User: The target is a DUF192 domain-containing protein from Clostridia.

Target sequence: MKVTNLANGKTVAEKVSVAKSFLKRAKGLLFSPPLKENRGLWIEPCNAVHTFFMSYDIDVIFLSENCEVLHIIESMKPWKISKIVPESKAVLELPAGTAKRIPINIGDRFRLLSEDEQTN

Starting nanobody, numbered sequentially like the target: QVQLQESGGGLVQAGGSLRLSCAASGGISNFQMMAWFRQAPGKAREFAAGIVSIGGYTDYEDSVKGRFTISRDNAKNTMYLQMNSLKPEDTAVYYCAAVEGGDLRERRYERAYDYWGKGTQVTVSS

Computed backbone of the complex, before any changes:
Amino acid sequence: MKVTNLANGKTVAEKVSVAKSFLKRAKGLLFSPPLKENRGLWIEPCNAVHTFFMSYDIDVIFLSENCEVLHIIESMKPWKISKIVPESKAVLELPAGTAKRIPINIGDRFRLLSEDEQTN
Amino acid sequence: QVQLQESGGGLVQAGGSLRLSCAASGGISNFQMMAWFRQAPGKAREFAAGIVSIGGYTDYEDSVKGRFTISRDNAKNTMYLQMNSLKPEDTAVYYCAAVEGGDLRERRYERAYDYWGKGTQVTVSS
């Protein structure tokens, strides 16, 4: 899955893995190596995250059902738990620093392109 | 505006039991970490027990481990501290503390918590 920021036309991530099952959502990035540049993890449904047992920082983007950015945690350190973001329906986890580099701001809207939509 | 309210304190004989409750005016479901702290006469306020919403992870200060049990009931919007085998040294004002999100490594420190109750007195007589 590819994610673009409609506010500036820039690619947020080229290859985003999706976690929708209970087990995949609970696992998240736990015990995984750091995300490579241009990769991310989309967790749905999700309105709070934790970084228990992680060894690296991540950027965390909270999104409405319309893919609007509701809240951003930049460089979330290991061993933290986020507040609940009540209107969040999904979370996008990205390499630390991505939100500043693109950039990503609260109120931005993301476009999601499935692999089927990218084949042509 | 969130307010925490403790209840269930009182006077009890050594060896007895008490159950403390902490209710939040807006409910407890938004708090990712909650804890009980206690302040004995003439001493600093200290961590007694804590609970994290994800996984129900609990943590206890060594002197209460095995005697105290922290729990939360989101349906009743209440956190509890079951205190068994009470000793005179458990005499203190007990405070409920909470935070919406935070750092698990700091769960035993007062600075980790943004919301505090006014405290409830527990007195254990010999």
């Amino acid at each position: 899955m590819k994610v673009t920021n409609l506010a500036n036309g820039k690619t947020v991530a080229e290859k985003v893995s999706v976690a929708k099952s209970f087990l995949k959502r609970a696992k998240g990035l736990l015990f995984s190596p750091p995300l490579k540049e241009n990769r991310g993890l989309w967790i749905e449904p999700c309105n709070a995250v934790h970084t228990f047992f992680m060894s690296y920082d991540i950027d965390v983007i909270f999104l409405s059902e319309n893919c609007e950015v509701l809240h951003i945690i930049e460089s979330m350190k290991p061993w933290k738990i986020s507040k609940i973001v009540p209107e969040s329906k999904a979370v996008l986890e990205l390499p630390a620093g991505t939100a500043k580099r693109i950039p990503i701001n609260i109120g931005d809207r993301f476009r999601l392109l499935s692999e089927d939509e990218q084949t042509n | 505006q969130v307010q925490l309210q403790e209840s269930g304190g009182g006077l009890v004989q050594a060896g007895g039991s008490l159950r403390l409750s902490c209710a939040a005016s807006g409910g407890i479901s938004n708090f990712q970490m909650m804890a009980w702290f206690r302040q004995a006469p003439g001493k600093a306020r200290e961590f007694a027990a804590g609970i994290v919403s994800i996984g129900g992870y609990t943590d206890y200060e060594d002197s209460v481990k095995g005697r105290f049990t922290i729990s939360r009931d989101n349906a009743k919007n209440t956190m509890y501290l079951q205190m068994n085998s009470l000793k005179p040294e458990d005499t203190a004002v007990y405070y409920c503390a909470a935070v919406e999100g935070g750092d698990l490594r700091e769960r035993r420190y007062e600075r980790a918590y943004d919301y505090w109750g006014k405290g409830t007195q527990v007195t254990v007589s010999s």

Model: All structures and binding outcomes here are computed, and none has been checked by experiment.

User: What is the net effect of mutating the binder's glycine 102 to methionine and leucine 104 to methionine? In CDR3, Gly102 and Leu104 form backbone hydrogen bonds with target Ile81 and Trp79 respectively, and Leu104 rests against Phe52 and Trp79.

Model: A predicted net loss in binding. The hydrogen bonds survive and both methionines reach Ile81, but position 104 stops packing on Trp79. Binder Met33 and Ile54 leave Ile81, while binder Val52 reaches it and Ile54 meets target Val49. This reshuffling may fit less well, though neither mutation can be blamed alone.

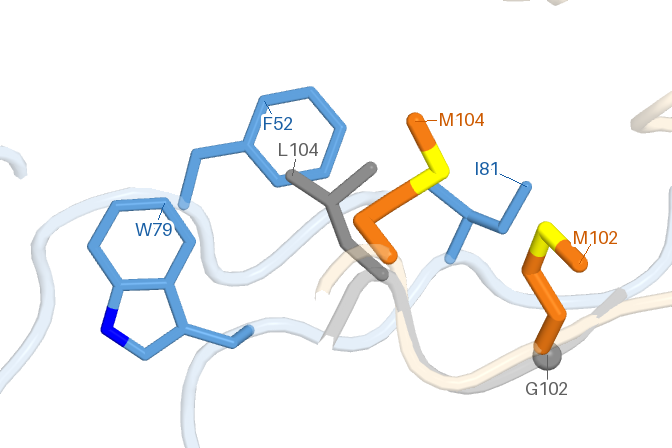
Glycine 102 to methionine and leucine 104 to methionine near target Phe52, Trp79 and Ile81, with old side chains gray, new ones orange and target residues blue. Dashes in these pictures mark polar contacts in a single prediction; some don't hold up in repeat predictions, and the text doesn't count them.

User: What happens with glutamine 32 to asparagine? This CDR1 residue lies against target Ile81 and hydrogen-bonds to the backbone of Ser82.

Model: Predicted binding decreases sharply, and the variant has no reliable docked position. The shorter side chain may place its amide less comfortably.

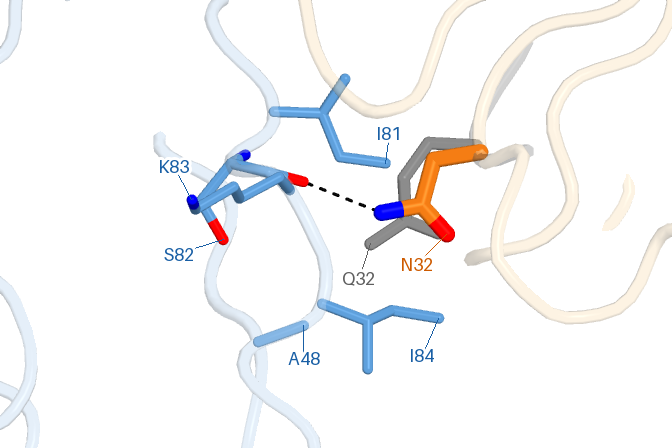
Glutamine 32 to asparagine near target Ile81 and Ser82.

User: Does serine 53 to aspartate, in CDR2, help or hurt? The serine only grazes target Ile81.

Model: It is predicted to hurt. Asp53 makes no lasting target contact, although binder Asn30 now meets target Ile84. A charge may be unwelcome beside the nonpolar Ile81.

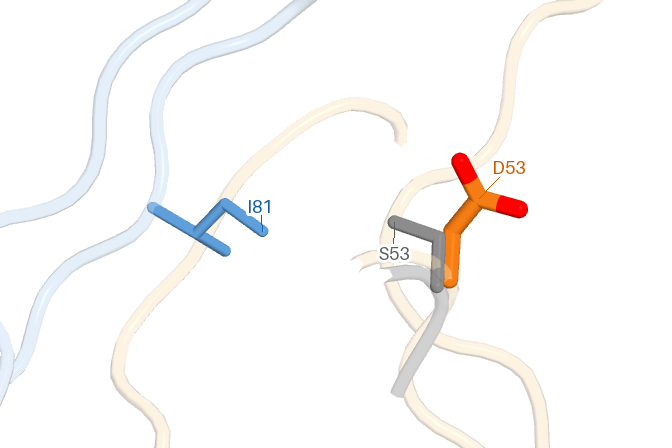
Serine 53 to aspartate near target Ile81.

User: With arginine 105 to phenylalanine, would the complex be more or less stable? This CDR3 arginine leans on target Trp79.

Model: Less stable, by prediction. Phe105 also touches Trp79, but a neutral ring cannot offer the cation–π attraction that arginine might.

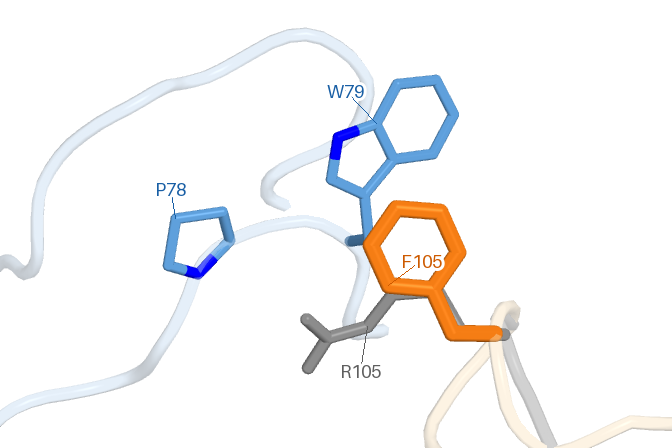
Arginine 105 to phenylalanine near target Pro78 and Trp79.

User: Should we expect improvement from leucine 104 to phenylalanine with alanine 112 to glycine? Leu104 contacts target Phe52 and Trp79, while Ala112, also in CDR3, has no steady partner on the target.

Model: Yes, improvement is expected, and this variant becomes the running best. Phe104 keeps the leucine's contacts, including the backbone hydrogen bond. Gly112 stays clear of the target, and binder Met33 loses Ile81. A ring plausibly suits the two aromatic neighbors, but the mutations' contributions cannot be separated.

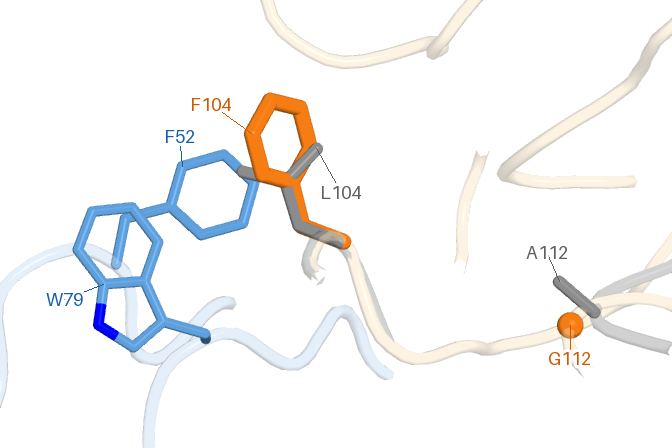
Leucine 104 to phenylalanine and alanine 112 to glycine, with target Phe52 and Trp79.

User: On this new background, what is the net effect of arginine 105 to phenylalanine? Arg105 still lies against target Trp79.

Model: A net loss in predicted binding. Phe105 again keeps the Trp79 contact, suggesting that arginine contributes more than packing.

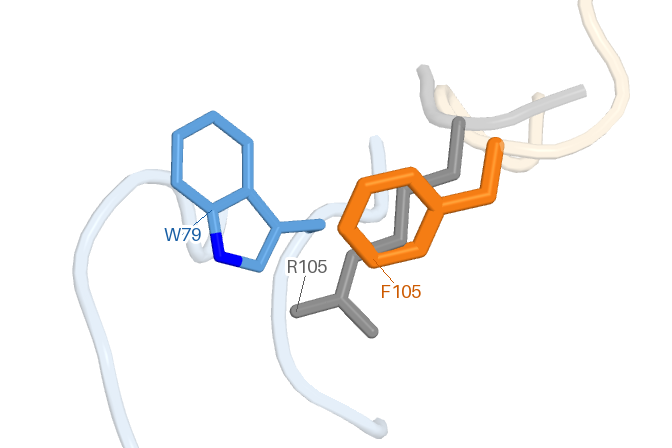
Arginine 105 to phenylalanine beside target Trp79.

User: What happens with isoleucine 54 to valine? In the running best, this CDR2 residue touches target His50, Phe52 and Ile81.

Model: Predicted binding increases, so Val54 joins the running best. It touches the same residues, so the contacts do not explain the gain. Perhaps the smaller branched side chain fits with less crowding.

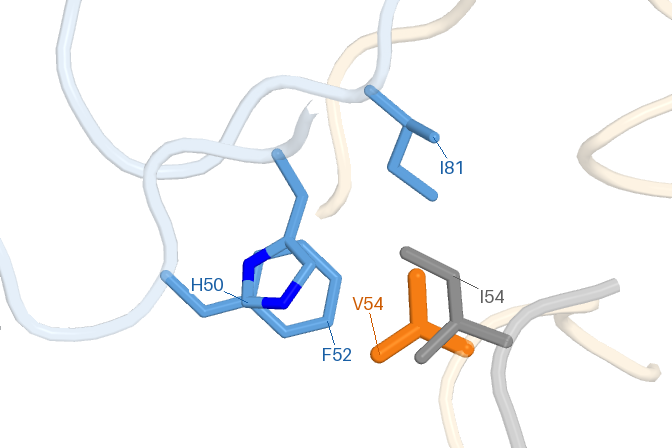
Isoleucine 54 to valine among target His50, Phe52 and Ile81.

User: Do asparagine 30 to isoleucine and aspartate 103 to glutamate help or hurt? Asn30, in CDR1, brushes target Ile84, and Asp103, in CDR3, sits against Lys80.

Model: They are predicted to hurt badly, leaving no trustworthy binding arrangement. Glutamate keeps the charge but may be too long beside Lys80, although either mutation could be responsible.

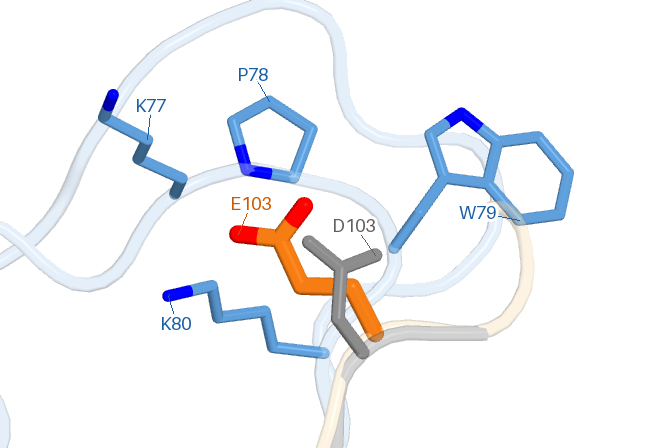
Aspartate 103 to glutamate near target Trp79 and Lys80, with the variant overlaid on the earlier design's pose.

User: Would serine 29 to tryptophan with asparagine 30 to arginine make the complex more or less stable? Both CDR1 residues only skim target Ile84.

Model: More stable in the prediction, and both mutations enter the running best. Trp29 settles against Ile84 and Pro86, while Arg30 has no consistent target contact. The large ring covering this nonpolar patch is the likeliest reason, though it is not tested alone.

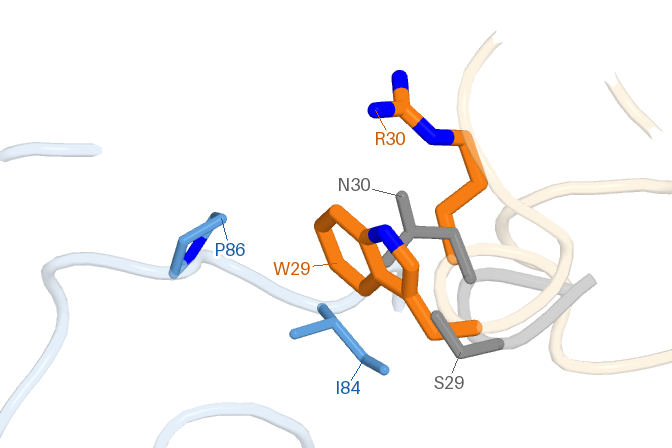
Serine 29 to tryptophan and asparagine 30 to arginine near target Ile84 and Pro86.

User: Should phenylalanine 104 to leucine with arginine 105 to phenylalanine improve the binder? Phe104 contacts target Phe52 and Trp79. Arg105 touches Trp79 and now also hydrogen-bonds to the backbone of Pro78.

Model: No, expect a decline. Leu104 retains the same contacts and Phe105 stays on Trp79, but the Pro78 hydrogen bond disappears, since phenylalanine's side chain has no donor. That loss and the smaller residue at 104 may both matter.

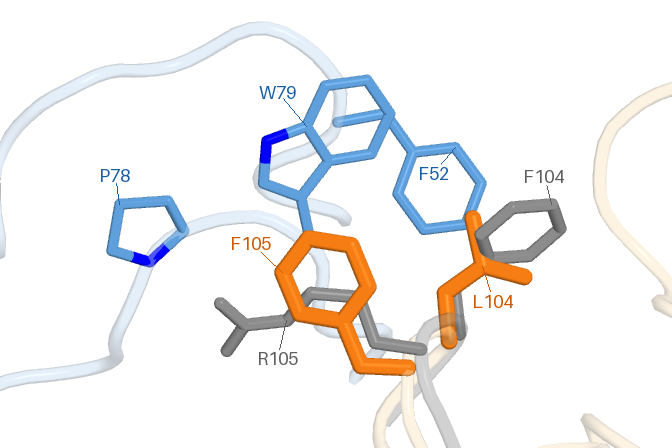
Phenylalanine 104 to leucine and arginine 105 to phenylalanine near target Pro78, Trp79 and Phe52.

User: What is the net effect of glutamate 100 to aspartate with glycine 102 to leucine? Glu100, in CDR3, lightly touches target Ser82 and Lys83, and Gly102 pairs with the backbone of Ile81.

Model: A large predicted loss, with no dependable pose. Leucine may hinder the close backbone approach, but the shortened residue at 100 could also contribute.

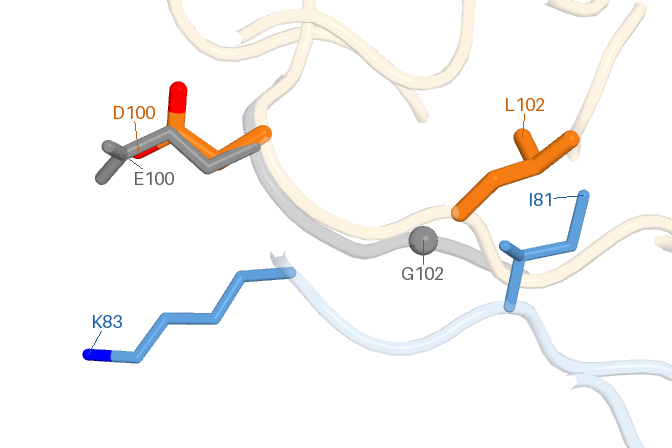
Glutamate 100 to aspartate and glycine 102 to leucine near target Ile81 and Lys83.

User: What happens with glycine 102 to glutamate alone, at that same backbone contact with target Ile81?

Model: Predicted binding decreases steeply. The hydrogen bond persists, so the contacts do not account for it. Since every variant replacing Gly102 fares worse, the loop may need glycine's small size or conformational freedom.

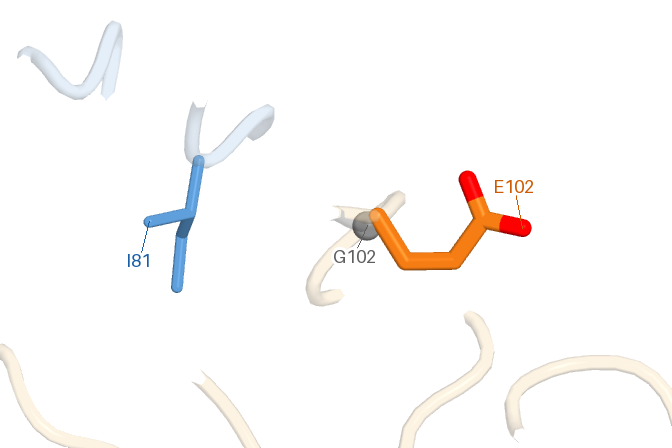
Glycine 102 to glutamate beside target Ile81.

User: Do serine 53 to aspartate and glycine 101 to aspartate help or hurt? Ser53 grazes target Ile81, while Gly101, in CDR3, skims Ile81, Ser82 and Lys83.

Model: The prediction is that they hurt greatly, and the binder finds no convincing placement. Asp53 is already unfavorable alone on the starting design, and Asp101 may add crowding close to the target.

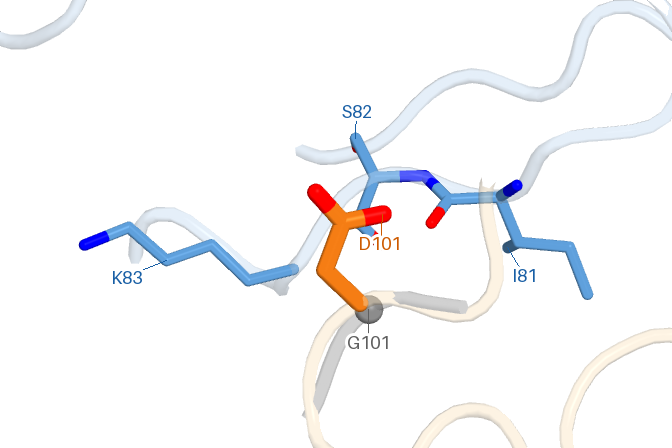
Glycine 101 to aspartate near target Ile81, Ser82 and Lys83, with the variant overlaid on the earlier design's pose.

User: Would glutamine 32 to asparagine make the current complex more or less stable? Gln32 still contacts target Ile81 and the Ser82 backbone.

Model: Much less stable, as modelled. Asn32 keeps both interactions and adds Ile84. Binder Met33 regains Ile81 and Asp103 forms a salt bridge with target Lys80, while Val54 loses Phe52. These contacts do not explain so large a drop, though the shorter side chain might strain the fit.

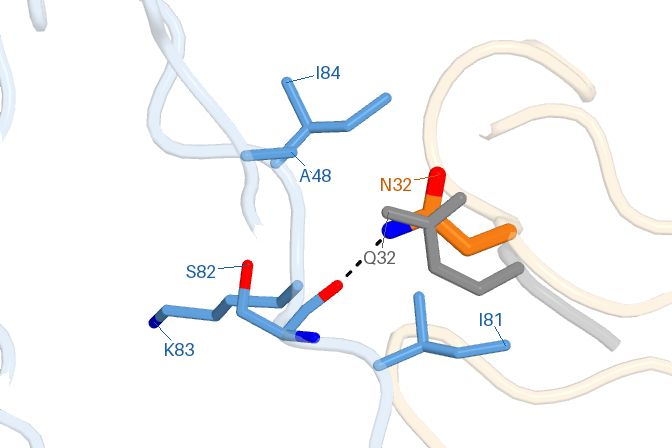
Glutamine 32 to asparagine near target Ile81, Ser82 and Ile84.

User: Should we expect improvement from phenylalanine 104 to leucine with arginine 105 to lysine? Both residues touch target Trp79, with Phe104 also on Phe52 and Arg105 hydrogen-bonded to Pro78.

Model: No, a decline is expected. Leu104 keeps the contacts at its position, and Lys105 reaches Trp79 but misses the Pro78 hydrogen bond. Positive charge alone may not replace arginine's flat guanidinium group, although the leucine confounds the comparison.

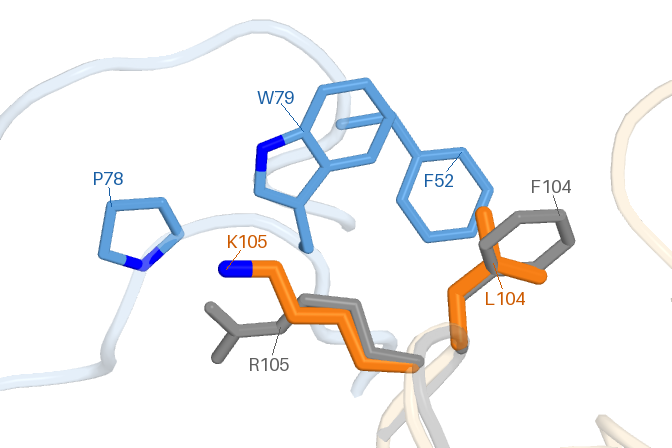
Phenylalanine 104 to leucine and arginine 105 to lysine, with target Phe52, Pro78 and Trp79.

User: What is the net effect of glutamine 32 to isoleucine, where the glutamine meets target Ile81 and Ser82?

Model: A heavy loss in predicted binding, with no credible docking. Isoleucine's side chain cannot hydrogen-bond to Ser82. Together with the asparagine results, this suggests that both glutamine's amide and its length matter.

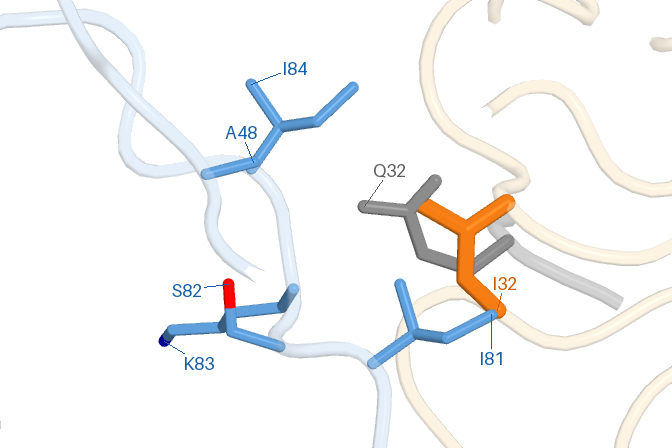
Glutamine 32 to isoleucine beside target Ile81 and Ser82.

User: What happens with glycine 101 to threonine? The glycine passes lightly over target Ile81, Ser82 and Lys83.

Model: Predicted binding decreases greatly. Thr101 brushes Ile81 and Lys83 but no longer Ser82, and the variant falls despite a new salt bridge between binder Asp103 and target Lys80. A side chain here may distort the loop, which would also fit the aspartate result.

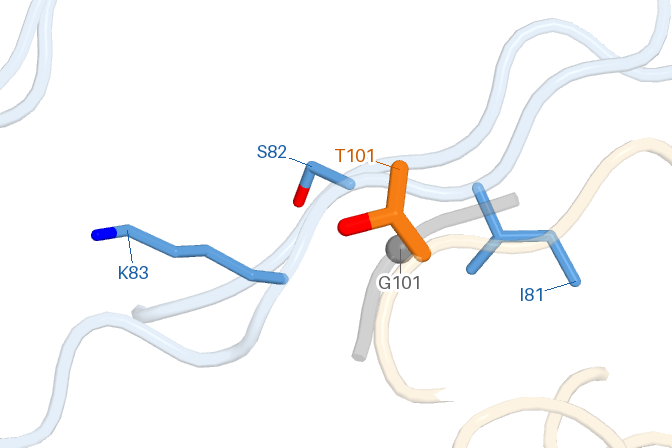
Glycine 101 to threonine near target Ile81, Ser82 and Lys83.

User: Does aspartate 103 to isoleucine help or hurt? Asp103 rests against target Lys80.

Model: It is predicted to hurt severely, and the pose becomes uncertain. Isoleucine removes the negative charge beside the lysine. Since the glutamate-containing variant also falls, aspartate's compact shape may matter too.

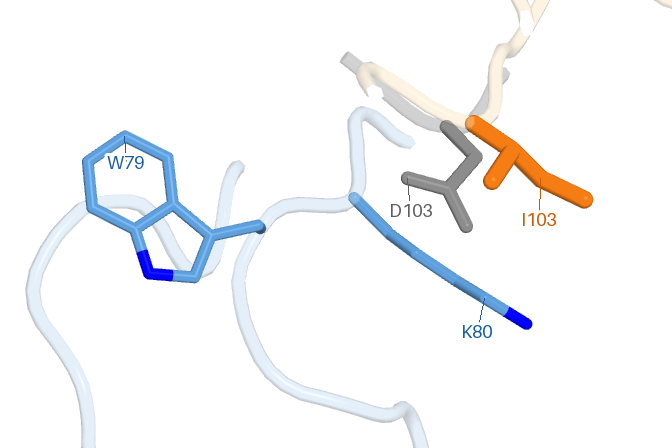
Aspartate 103 to isoleucine near target Trp79 and Lys80.

User: Which design is best overall, and what does this target want?

Model: The best carries Trp29, Arg30, Val54, Phe104 and Gly112. It is predicted to bind far better than the start, with a confidently modelled interface.

Final sequence: QVQLQESGGGLVQAGGSLRLSCAASGGIWRFQMMAWFRQAPGKAREFAAGIVSVGGYTDYEDSVKGRFTISRDNAKNTMYLQMNSLKPEDTAVYYCAAVEGGDFRERRYERGYDYWGKGTQVTVSS

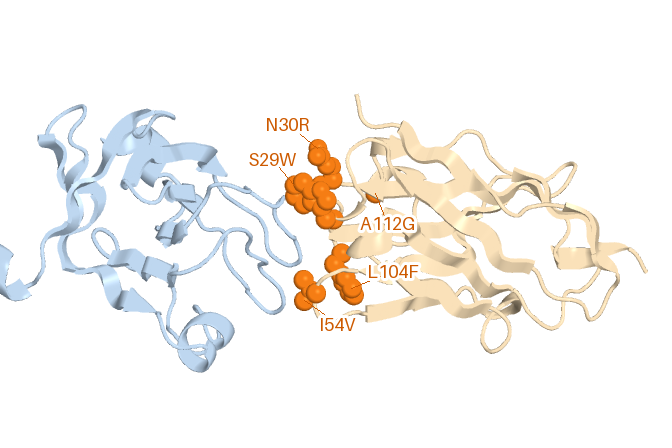
The final complex, with the target pale blue, the binder pale orange and side chains that differ from the start as orange spheres.

The predictions favor a CDR3 that pairs with the target's loop backbone, through binder Gly102 to Ile81 and Phe104 to Trp79. They favor glycines at 101 and 102, aspartate at 103 beside target Lys80, and arginine at 105 against Trp79 and the Pro78 backbone. Binder Gln32 supplies a long polar side chain reaching target Ser82.

For packing, they favor compact valine at 54 against target His50, Phe52 and Ile81. They probably also favor aromatic rings at 104, against Phe52 and Trp79, and at 29, over Ile84 and Pro86, though each arrives with a second mutation.

They disfavor side chains at 101 or 102, aspartate at 53, and the replacements tried at 32, 103 and 105, even chemically similar ones.